The starting design is a helical minibinder of 73 residues, modelled against a LytTr DNA-binding domain protein from Coriobacteriales. All structures and binding effects described here are inferred by computation, not observed in experiments.

Target sequence: MVVAVYDPHRDACRQIVDLLAEIGRASNSGILARVMPSTKVLLQIACDSLMPPDLVLIDRDLPNESGIELTESLRQKGYRGPICITASDTDSVFDALDAGATNYLVKGSNDFAERLGKAVHTTRACMLDDLQGCSIRLRGSEGAHPVPLSQVRYFSVDRHTICGHWGQMVESLEYRSTLDDVQEQFASLGFVRCHRGYVVNTSYIADARQHELTLLSGEQLPVGRRYRTALERLKTFPRARFG

Starting design: SEFERIRAFLARVRPELPPEGQEIARRYDAGEITRRQSFDLFWDLMNEYNAKGDDKIALIIGSFGSNDEERYR

In silico complex, binder last:
Amino acid sequence: MVVAVYDPHRDACRQIVDLLAEIGRASNSGILARVMPSTKVLLQIACDSLMPPDLVLIDRDLPNESGIELTESLRQKGYRGPICITASDTDSVFDALDAGATNYLVKGSNDFAERLGKAVHTTRACMLDDLQGCSIRLRGSEGAHPVPLSQVRYFSVDRHTICGHWGQMVESLEYRSTLDDVQEQFASLGFVRCHRGYVVNTSYIADARQHELTLLSGEQLPVGRRYRTALERLKTFPRARFG
Amino acid sequence: SEFERIRAFLARVRPELPPEGQEIARRYDAGEITRRQSFDLFWDLMNEYNAKGDDKIALIIGSFGSNDEERYR
Repeated sequence: MVVAVYDPHRDACRQIVDLLAEIGRASNSGILARVMPSTKVLLQIACDSLMPPDLVLIDRDLPNESGIELTESLRQKGYRGPICITASDTDSVFDALDAGATNYLVKGSNDFAERLGKAVHTTRACMLDDLQGCSIRLRGSEGAHPVPLSQVRYFSVDRHTICGHWGQMVESLEYRSTLDDVQEQFASLGFVRCHRGYVVNTSYIADARQHELTLLSGEQLPVGRRYRTALERLKTFPRARFG
Repeated sequence: SEFERIRAFLARVRPELPPEGQEIARRYDAGEITRRQSFDLFWDLMNEYNAKGDDKIALIIGSFGSNDEERYR
């Protein structure tokens, strides 16, 4: 899970980052906090990157603007992930929710850590639910079996065989298909065609360069010239992430 | 595991940091500085680059839960 943190106050930002690390440790889950240097960078990462944050934390009281106004801008630019407003008091809670914030957290309250932990847990659960209702049948050593699409990192083609890459396994589709069909069938689930030989689950992209994707597994997939438009569309079409 | 994925992500991103940022990451990984010291150094570096109008530097403070457990055990 990647969490963007935008807080102009060093001590508050440090406490949030430390708390996210503790939440990750306590739940035995990986959480990466990314501290945002500016509004411009947050908008670029959340709205124009291949790997938008899974959760955004925004301080209500930014130096040159309201965090509530920034929340509205994120929604207008197409960011669909959960957004938590953090503040020292409860002033403007309803304005924050109306702007599209999913949560409002009071810094310094006795339950701040618990409420942040709940927001992180809810975000993780919603990420899994977006893919968990869908499976595909792959042919393993003991026959064909269902695999949740949330566990598939990418599909590849070798001659006429489509293979799903999941866990430590490379298993073929039980039925005849093409990457064009795979691309079309799973586009709404965040799968994108990156090359004539690959359809990637965008939830597993760690880094994207001009000619290459790096997955969270460390695997590298080529990016074909003809498929760059689909990857650019991904930057403007957020993954289905809800708080 | 998610911990392995985050470690792989950091290994890809940290080389893209400016030389000063790579040195902070090296000192932290070597145990020469604490997580708090690393954060404060990155915070100061981030603000220095913002003052220059170079706002493409996103301070990445990785999940210290998995890596910190290995270091603090």

The binder meets the target through helices 1, 3 and 4. In helix 1, Glu2 forms a salt bridge with target Arg124, while Phe3, Ile6, Phe9 and Leu10 cover the target's loop and strand from Asn28 to Leu32. In helix 3, Phe39 and Trp43 lie against the target's surface around Cys13, flanked by salt bridges from Arg35 to target Asp18 and from Asp40 to target Arg14. Met46, Asn50 and part of helix 4 gather around target Val35 and Pro37.

Each variant is compared with the parent sequence, the best design up to that point. Substitutions are always in the binder.

## Variant 1: helices 3 and 4

With Phe39→Val/Asp40→Ala/Leu59→Ile, predicted binding is greatly reduced. No reliable complex emerges, so only the parent's contacts can guide interpretation. There, Phe39 covers target Cys13, Arg14 and Val17, Asp40 pairs with the same arginine, and Leu59 only grazes target Arg34. Shrinking the ring and removing the neighbouring charge plausibly weakens one patch in two ways.

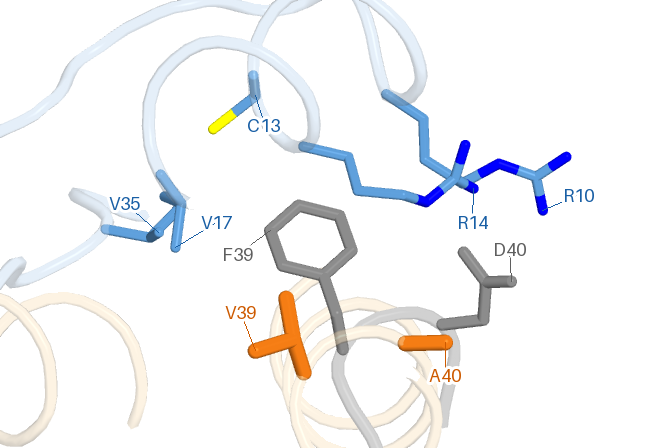
Phe39→Val/Asp40→Ala laid onto the parent's pose near target Cys13, Arg14 and Val17, with old side chains in gray, new ones in orange and target residues in blue. In every panel, a dashed line is a polar contact in that particular model; a bond that most other predictions lack is treated as absent in the text.

## Variant 2: helix 3 and the terminal loop

Arg35→Lys/Glu69→Lys is expected to hurt binding. Lys35 keeps the salt bridge to target Asp18, and position 69 has no lasting contact with either side chain. The binder moves, bringing Trp43 against target Val35 and Asn50 against target Pro37. These contacts do not explain the decline.

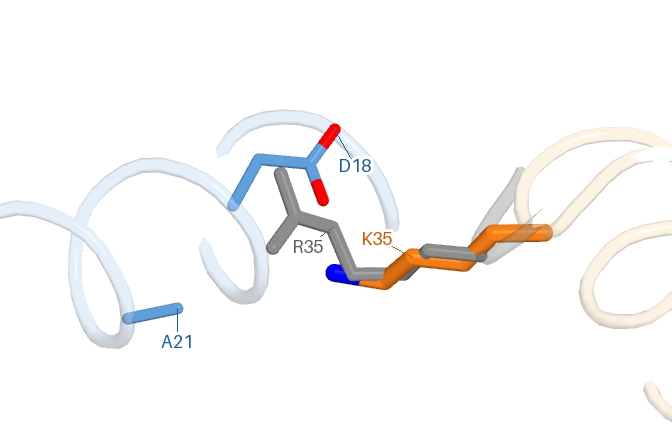
Arg35→Lys beside target Asp18 and Ala21.

## Variant 3: positions 46, 56 and 58

The predicted effect of Met46→Leu/Lys56→Val/Ala58→Ile is negative. Met46 spans target Val35 and Pro37, whereas the shorter, branched leucine reaches only the proline. Ile58 gives up alanine's contact with that proline and just brushes target Val35, and Val56, at a previously unengaged position, adds little. The binder shifts, suggesting that branched side chains fit this surface less well.

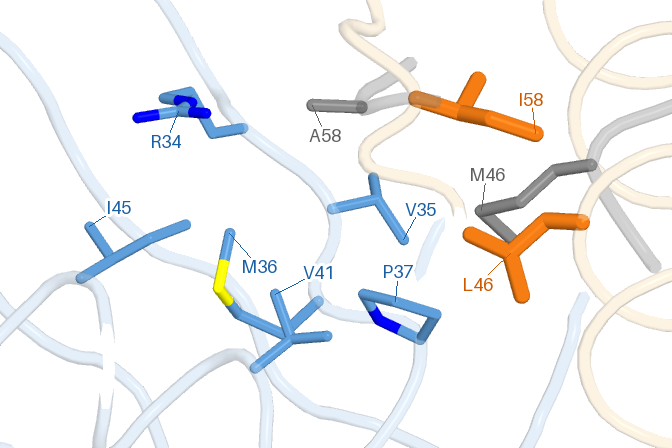
Ala58→Ile/Met46→Leu around target Val35, Met36 and Pro37.

## Variant 4: helix 1 and the terminal loop

Phe3→His/Leu10→Phe/Glu69→Ala is predicted to diminish binding sharply. His3 loses phenylalanine's hold on target Asn28, Ser29 and Gly30, and Phe10 does not take over leucine's contact with target Leu32. Position 69 stays disengaged. In the altered pose, Glu2 also parts from target Arg124, and Ile6 from target Gly30 and Ile31. The damage seems to centre on helix 1, whose seating may depend on the shape and nonpolar character of its side chains.

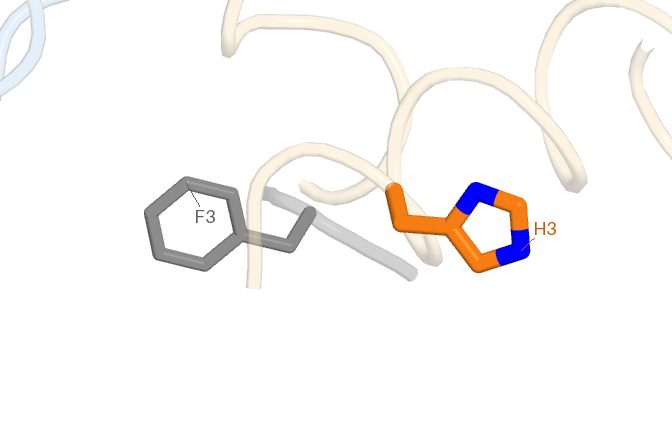
Phe3→His with the parent laid onto the new pose, and no target residue near enough to draw.

## Variant 5: positions 2, 12 and 43

For Glu2→Asp/Arg12→Phe/Trp43→Glu, the predicted effect is strongly negative. The complex cannot be modelled with confidence. In the parent, Trp43 covers target Pro8, His9, Arg10 and Cys13, a broad surface that a small, charged glutamate is unlikely to fill. Aspartate may also be too short to reproduce Glu2's bonds to target Arg124 and the backbone of target Met1 and Gly30. Arg12 has only a marginal contact, with target Asp207.

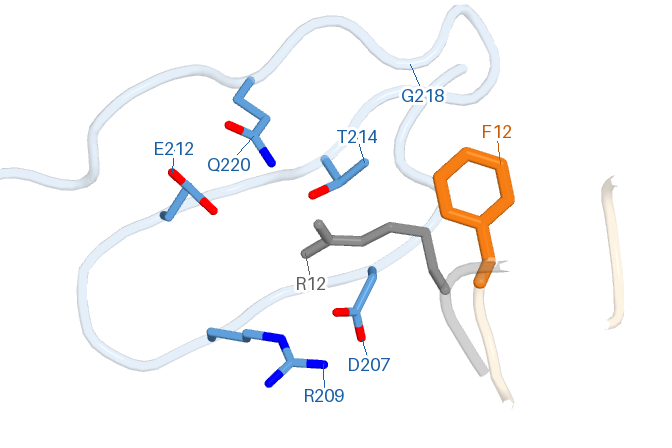
Arg12→Phe laid onto the parent's pose near target Asp207, Arg209 and Glu212.

## Variant 6: helix 4 and the following loop

With Ser63→Ile/Asn67→Gln, predicted binding is greatly improved. Ser63 only skims target Leu32 and Ala33, but isoleucine rests against target Arg34, whose long side chain offers nonpolar surface as well as charge. Gln67, a methylene longer than the unengaged asparagine, reaches target Leu32 and hydrogen-bonds to the backbone of target Ala33. The binder resettles, with Phe39 and Asp40 now meeting target Arg10, although Asp40 also nears the like-charged target Asp11. A closer fit along the target's strand probably explains the gain. Both substitutions enter the parent sequence.

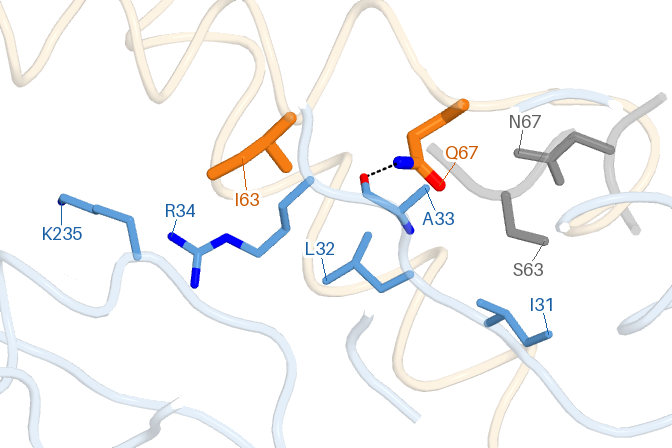
Ser63→Ile/Asn67→Gln along target Leu32, Ala33 and Arg34, with the previous parent laid onto the new pose.

## Variant 7: positions 16 and 63

Glu16→Arg/Ile63→Arg is expected to hurt binding severely. In the current parent, Glu16 forms a salt bridge with target Lys235, which the charge reversal removes. Arg63 abandons target Arg34 and makes only a glancing contact with target Ala33. The pose changes, separating Phe39 from target Arg10 and Asp55 from target Lys40. Repulsion is a reasonable inference, since both new arginines replace partners of basic residues.

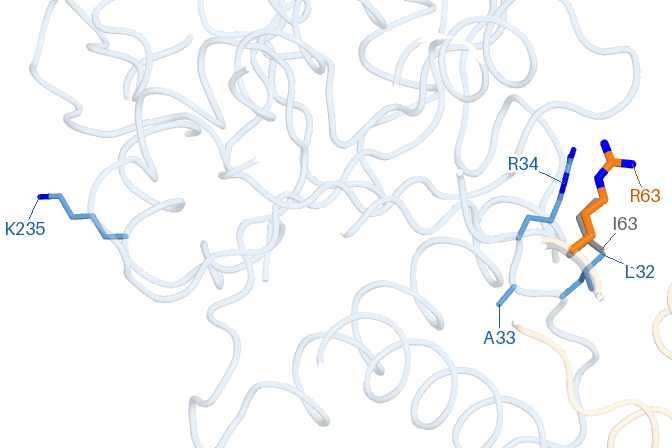
Ile63→Arg near target Leu32, Ala33, Arg34 and Lys235.

## Variant 8: positions 6, 10 and 68

Ile6→Tyr/Leu10→Arg/Asp68→Asn leaves predicted binding essentially unchanged. Tyr6 retains isoleucine's contacts with target Gly30, Ile31 and Leu32, exchanges target Phe237 for Val2 and Pro238, and hydrogen-bonds to the backbone of target Met1. Arg10 grazes target Leu32, which Leu10 no longer steadily touches in this parent. Asn68 forfeits a salt bridge with target Arg25. Gains and losses may cancel as the pose adjusts, and the parent sequence stands.

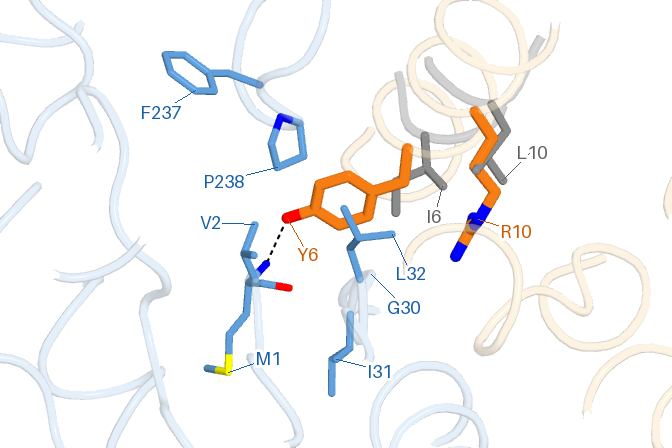
Ile6→Tyr/Leu10→Arg near target Met1, Val2, Gly30, Ile31 and Leu32.

## Variant 9: positions 5, 9 and 63

The predicted effect of Arg5→Trp/Phe9→Thr/Ile63→Met is neutral. Thr9 loses phenylalanine's contacts with target Leu32 and the target segment from Lys235 to Phe237. Trp5, however, trades arginine's contact with target Ala240 for target Val2, Leu32, Pro238 and Arg241, so one ring may stand in for another a helical turn away. Met63 still lies against target Arg34. None of these substitutions is retained.

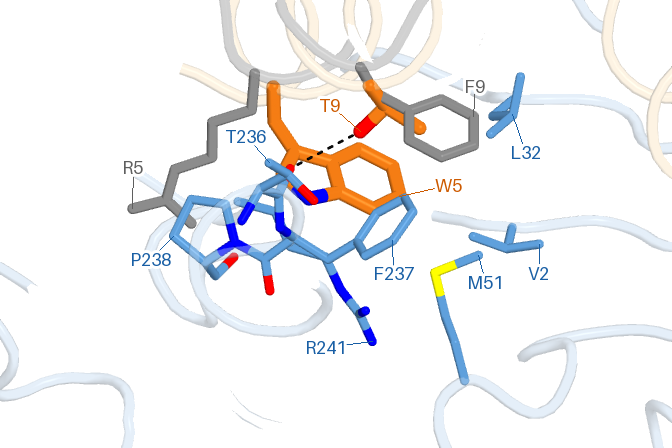
Arg5→Trp/Phe9→Thr among target Val2, Leu32, Phe237, Pro238 and Arg241.

## Variant 10: positions 5, 63 and 71

Arg5→Glu/Ile63→Thr/Arg71→Gln is predicted to boost binding. Threonine keeps isoleucine's branched shape and its contact with target Arg34, while adding a hydrogen bond to that residue and a contact with target Leu32. Gln71 settles against target Ala21, where arginine only skirted it and target Arg25. Glu5 lets go of target Ala240, and Asp40 moves away from target Asp11. The new hydrogen bond and a lower positive charge near the target's arginines could both contribute. All three substitutions are carried forward.

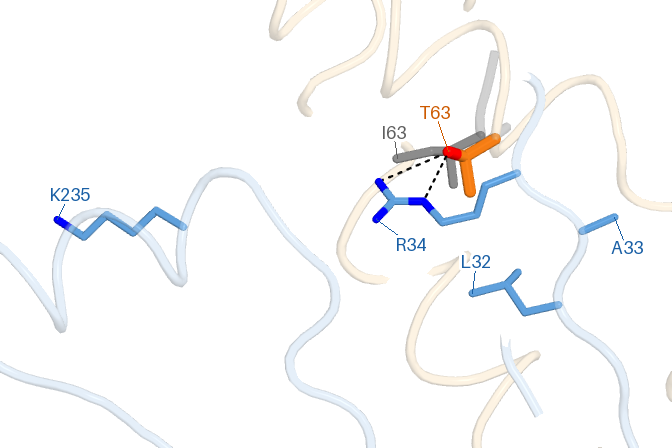
Ile63→Thr beside target Leu32, Ala33 and Arg34.

## Variant 11: positions 16 and 37

With Glu16→Gln/Gln37→Glu, predicted binding is about the same. Glu16 has no persistent partner in the present parent, and glutamine merely brushes target Thr236. Position 37 makes no steady contact in either form. The earlier salt bridge to target Lys235 thus appears dispensable, and the parent sequence is kept.

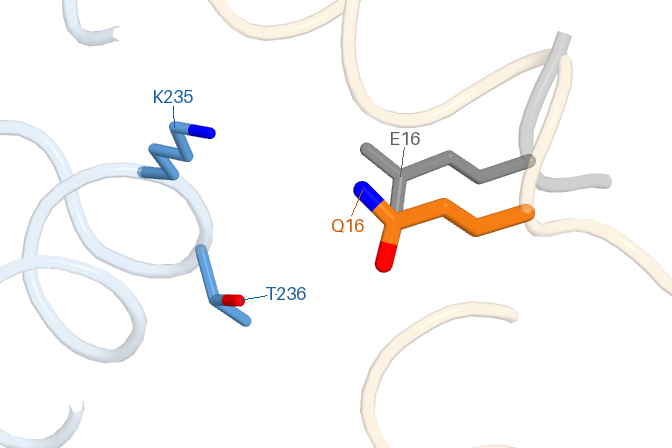
Glu16→Gln near target Lys235 and Thr236.

## Variant 12: positions 6, 39 and 63

Ile6→Val/Phe39→Ser/Thr63→Val has a large negative effect on predicted binding. Val6 still meets target Gly30 and Leu32 but falls short of target Ile31. Ser39 leaves target Cys13 and Val17 and scarcely reaches target Arg14, which also loses its contact with Arg36. Val63 stays against target Arg34, but lacks the hydroxyl for a hydrogen bond and no longer meets target Leu32. All three helices lose contacts, so the cost may well be shared.

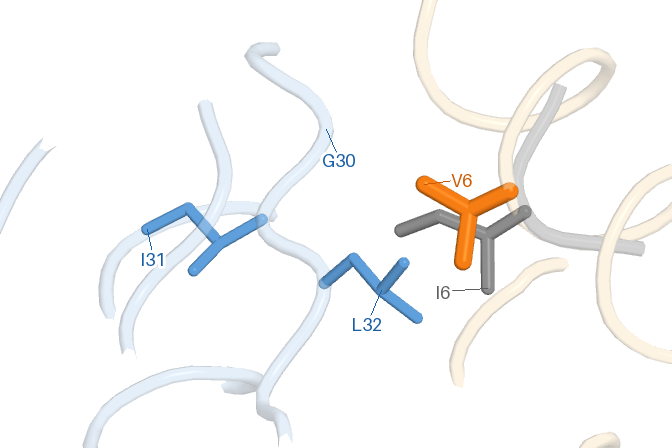
Ile6→Val beside target Gly30, Ile31 and Leu32, with the parent laid onto the new pose.

## Variant 13: positions 2, 39 and 50

Under Glu2→Asn/Phe39→Gly/Asn50→Phe, predicted binding is reduced. Asn2 keeps the hydrogen bond to the backbone of target Gly30 and touches target Ser29 and Phe242, but cannot form the salt bridge with target Arg124. Gly39 vacates the patch that phenylalanine covered. Phe50 lies over target Pro37 and Ser38 at the price of asparagine's bond to the proline backbone. Trp43 and Asp55 also lose contacts, and the added surface apparently fails to compensate.

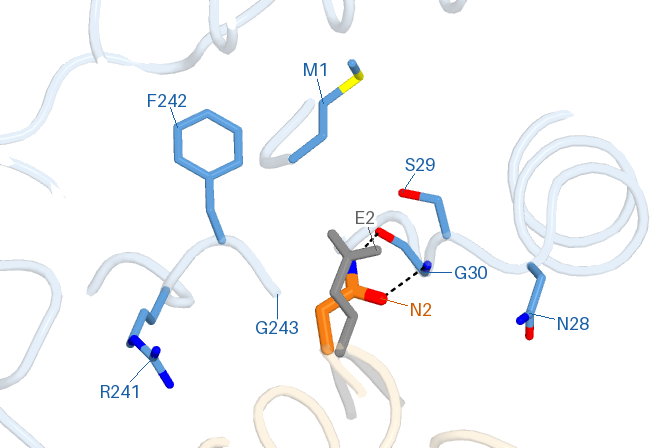
Glu2→Asn near target Ser29, Gly30 and Phe242.

## Variant 14: helix 1

Ala8→Arg/Val13→Leu makes no appreciable difference to predicted binding. Neither position engages the target steadily before or after, which probably explains why larger side chains are tolerated. Asp40 drifts back toward target Asp11 without evident cost. The parent sequence remains as it was.

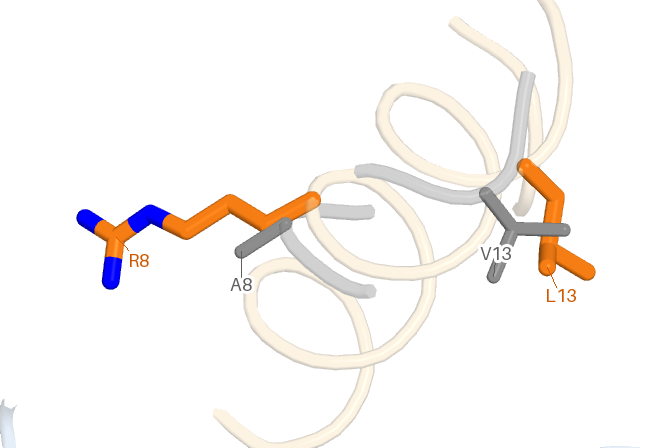
Ala8→Arg/Val13→Leu, with no target residue near enough to draw.

## Variant 15: positions 2, 59 and 63

Glu2→His/Leu59→Trp/Thr63→Gln is predicted to diminish binding greatly. His2 touches target Gly30 and Phe242 but makes neither glutamate's salt bridge nor its backbone hydrogen bond. Leu59 in this parent nestles among target Arg34, Met36, Val41 and Ile45. Tryptophan loses the methionine and extends to target Phe237 and Pro238. Gln63 remains against target Arg34, but without threonine's hydrogen bond or its contact with target Leu32. Extra bulk seems a poor exchange for well-placed polar interactions.

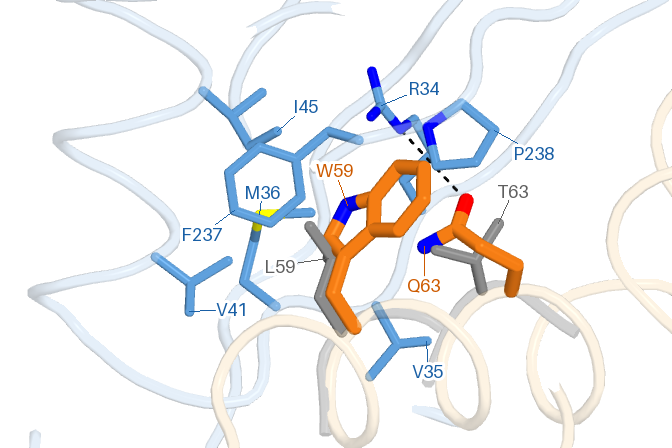
Leu59→Trp/Thr63→Gln among target Arg34, Met36, Val41, Ile45 and Phe237.

## Variant 16: positions 9 and 63

Phe9→Pro/Thr63→Ser is expected to hurt binding substantially. Ser63 preserves the hydrogen bond to target Arg34 but, lacking threonine's methyl group, loses the close fit against it and target Leu32. Pro9 also gives up target Leu32. The binder shifts, and Glu2 detaches from target Gly30 and Arg124. Since threonine was tolerated at position 9 alongside Trp5, the trouble here may be proline's distortion of helix 1, or the absence of a compensating ring.

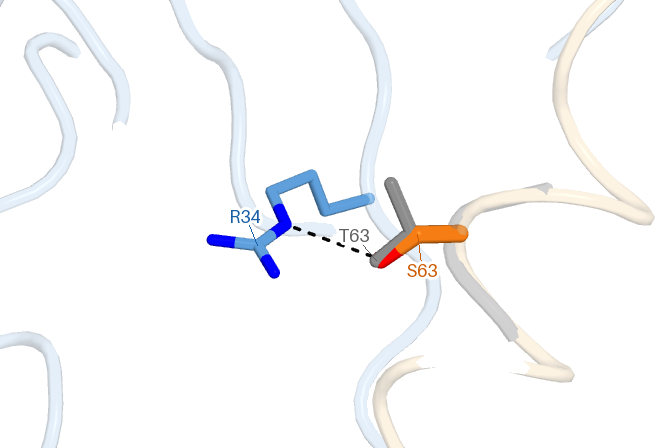
Thr63→Ser beside target Arg34, with the parent laid onto the new pose.

## The resulting design and the target's preferences

The best design overall is variant 10, which differs from the start by Arg5→Glu/Ser63→Thr/Asn67→Gln/Arg71→Gln. Its predicted binding is greatly improved over the starting design, and its interface is modelled with confidence.

Final design: SEFEEIRAFLARVRPELPPEGQEIARRYDAGEITRRQSFDLFWDLMNEYNAKGDDKIALIIGTFGSQDEEQYR

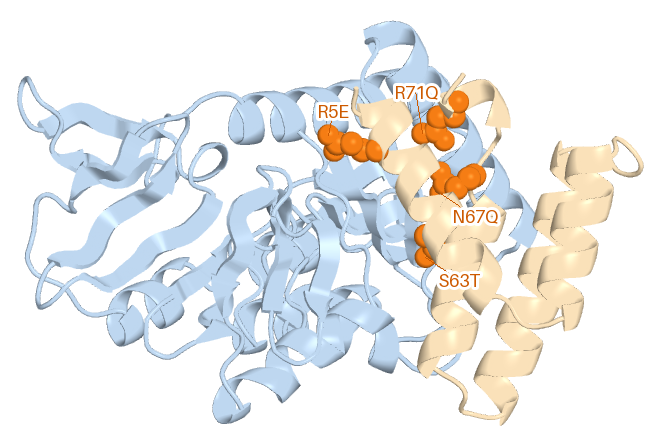
The whole final complex, with the target in pale blue, the binder in pale orange and side chains that differ from the start as orange spheres.

Because substitutions were always made together, preferences at single positions remain inferences. Along the target's strand from Leu32 to Arg34, the predictions favor a side chain at binder position 63 that can lie against target Arg34, especially threonine, which also hydrogen-bonds to it. They also favor Gln67, long enough to reach the strand's backbone, with Leu59 and Gln71 extending the contact on either side.

On helix 3, they favor large aromatics at 39 and 43 over the surface around target Cys13, an acid at 40 facing target Arg10 and Arg14, and Arg35 opposite target Asp18. Met46, Asn50 and a small residue at 58 suit the region around target Pro37, with Asp55 pairing with target Lys40. On helix 1, they favor Glu2 for target Arg124, Phe3 on the adjoining target loop, a side chain at least as large as isoleucine at 6, and an aromatic within reach of target Leu32. Positions 8, 13 and 37 appear tolerant.

The predictions argue against shrinking Phe39 or Trp43, replacing Glu2, putting proline in helix 1 or placing positive charge beside target Arg34. They give no reward for bulk alone, favoring side chains that combine a close fit with a well-placed hydrogen bond or salt bridge.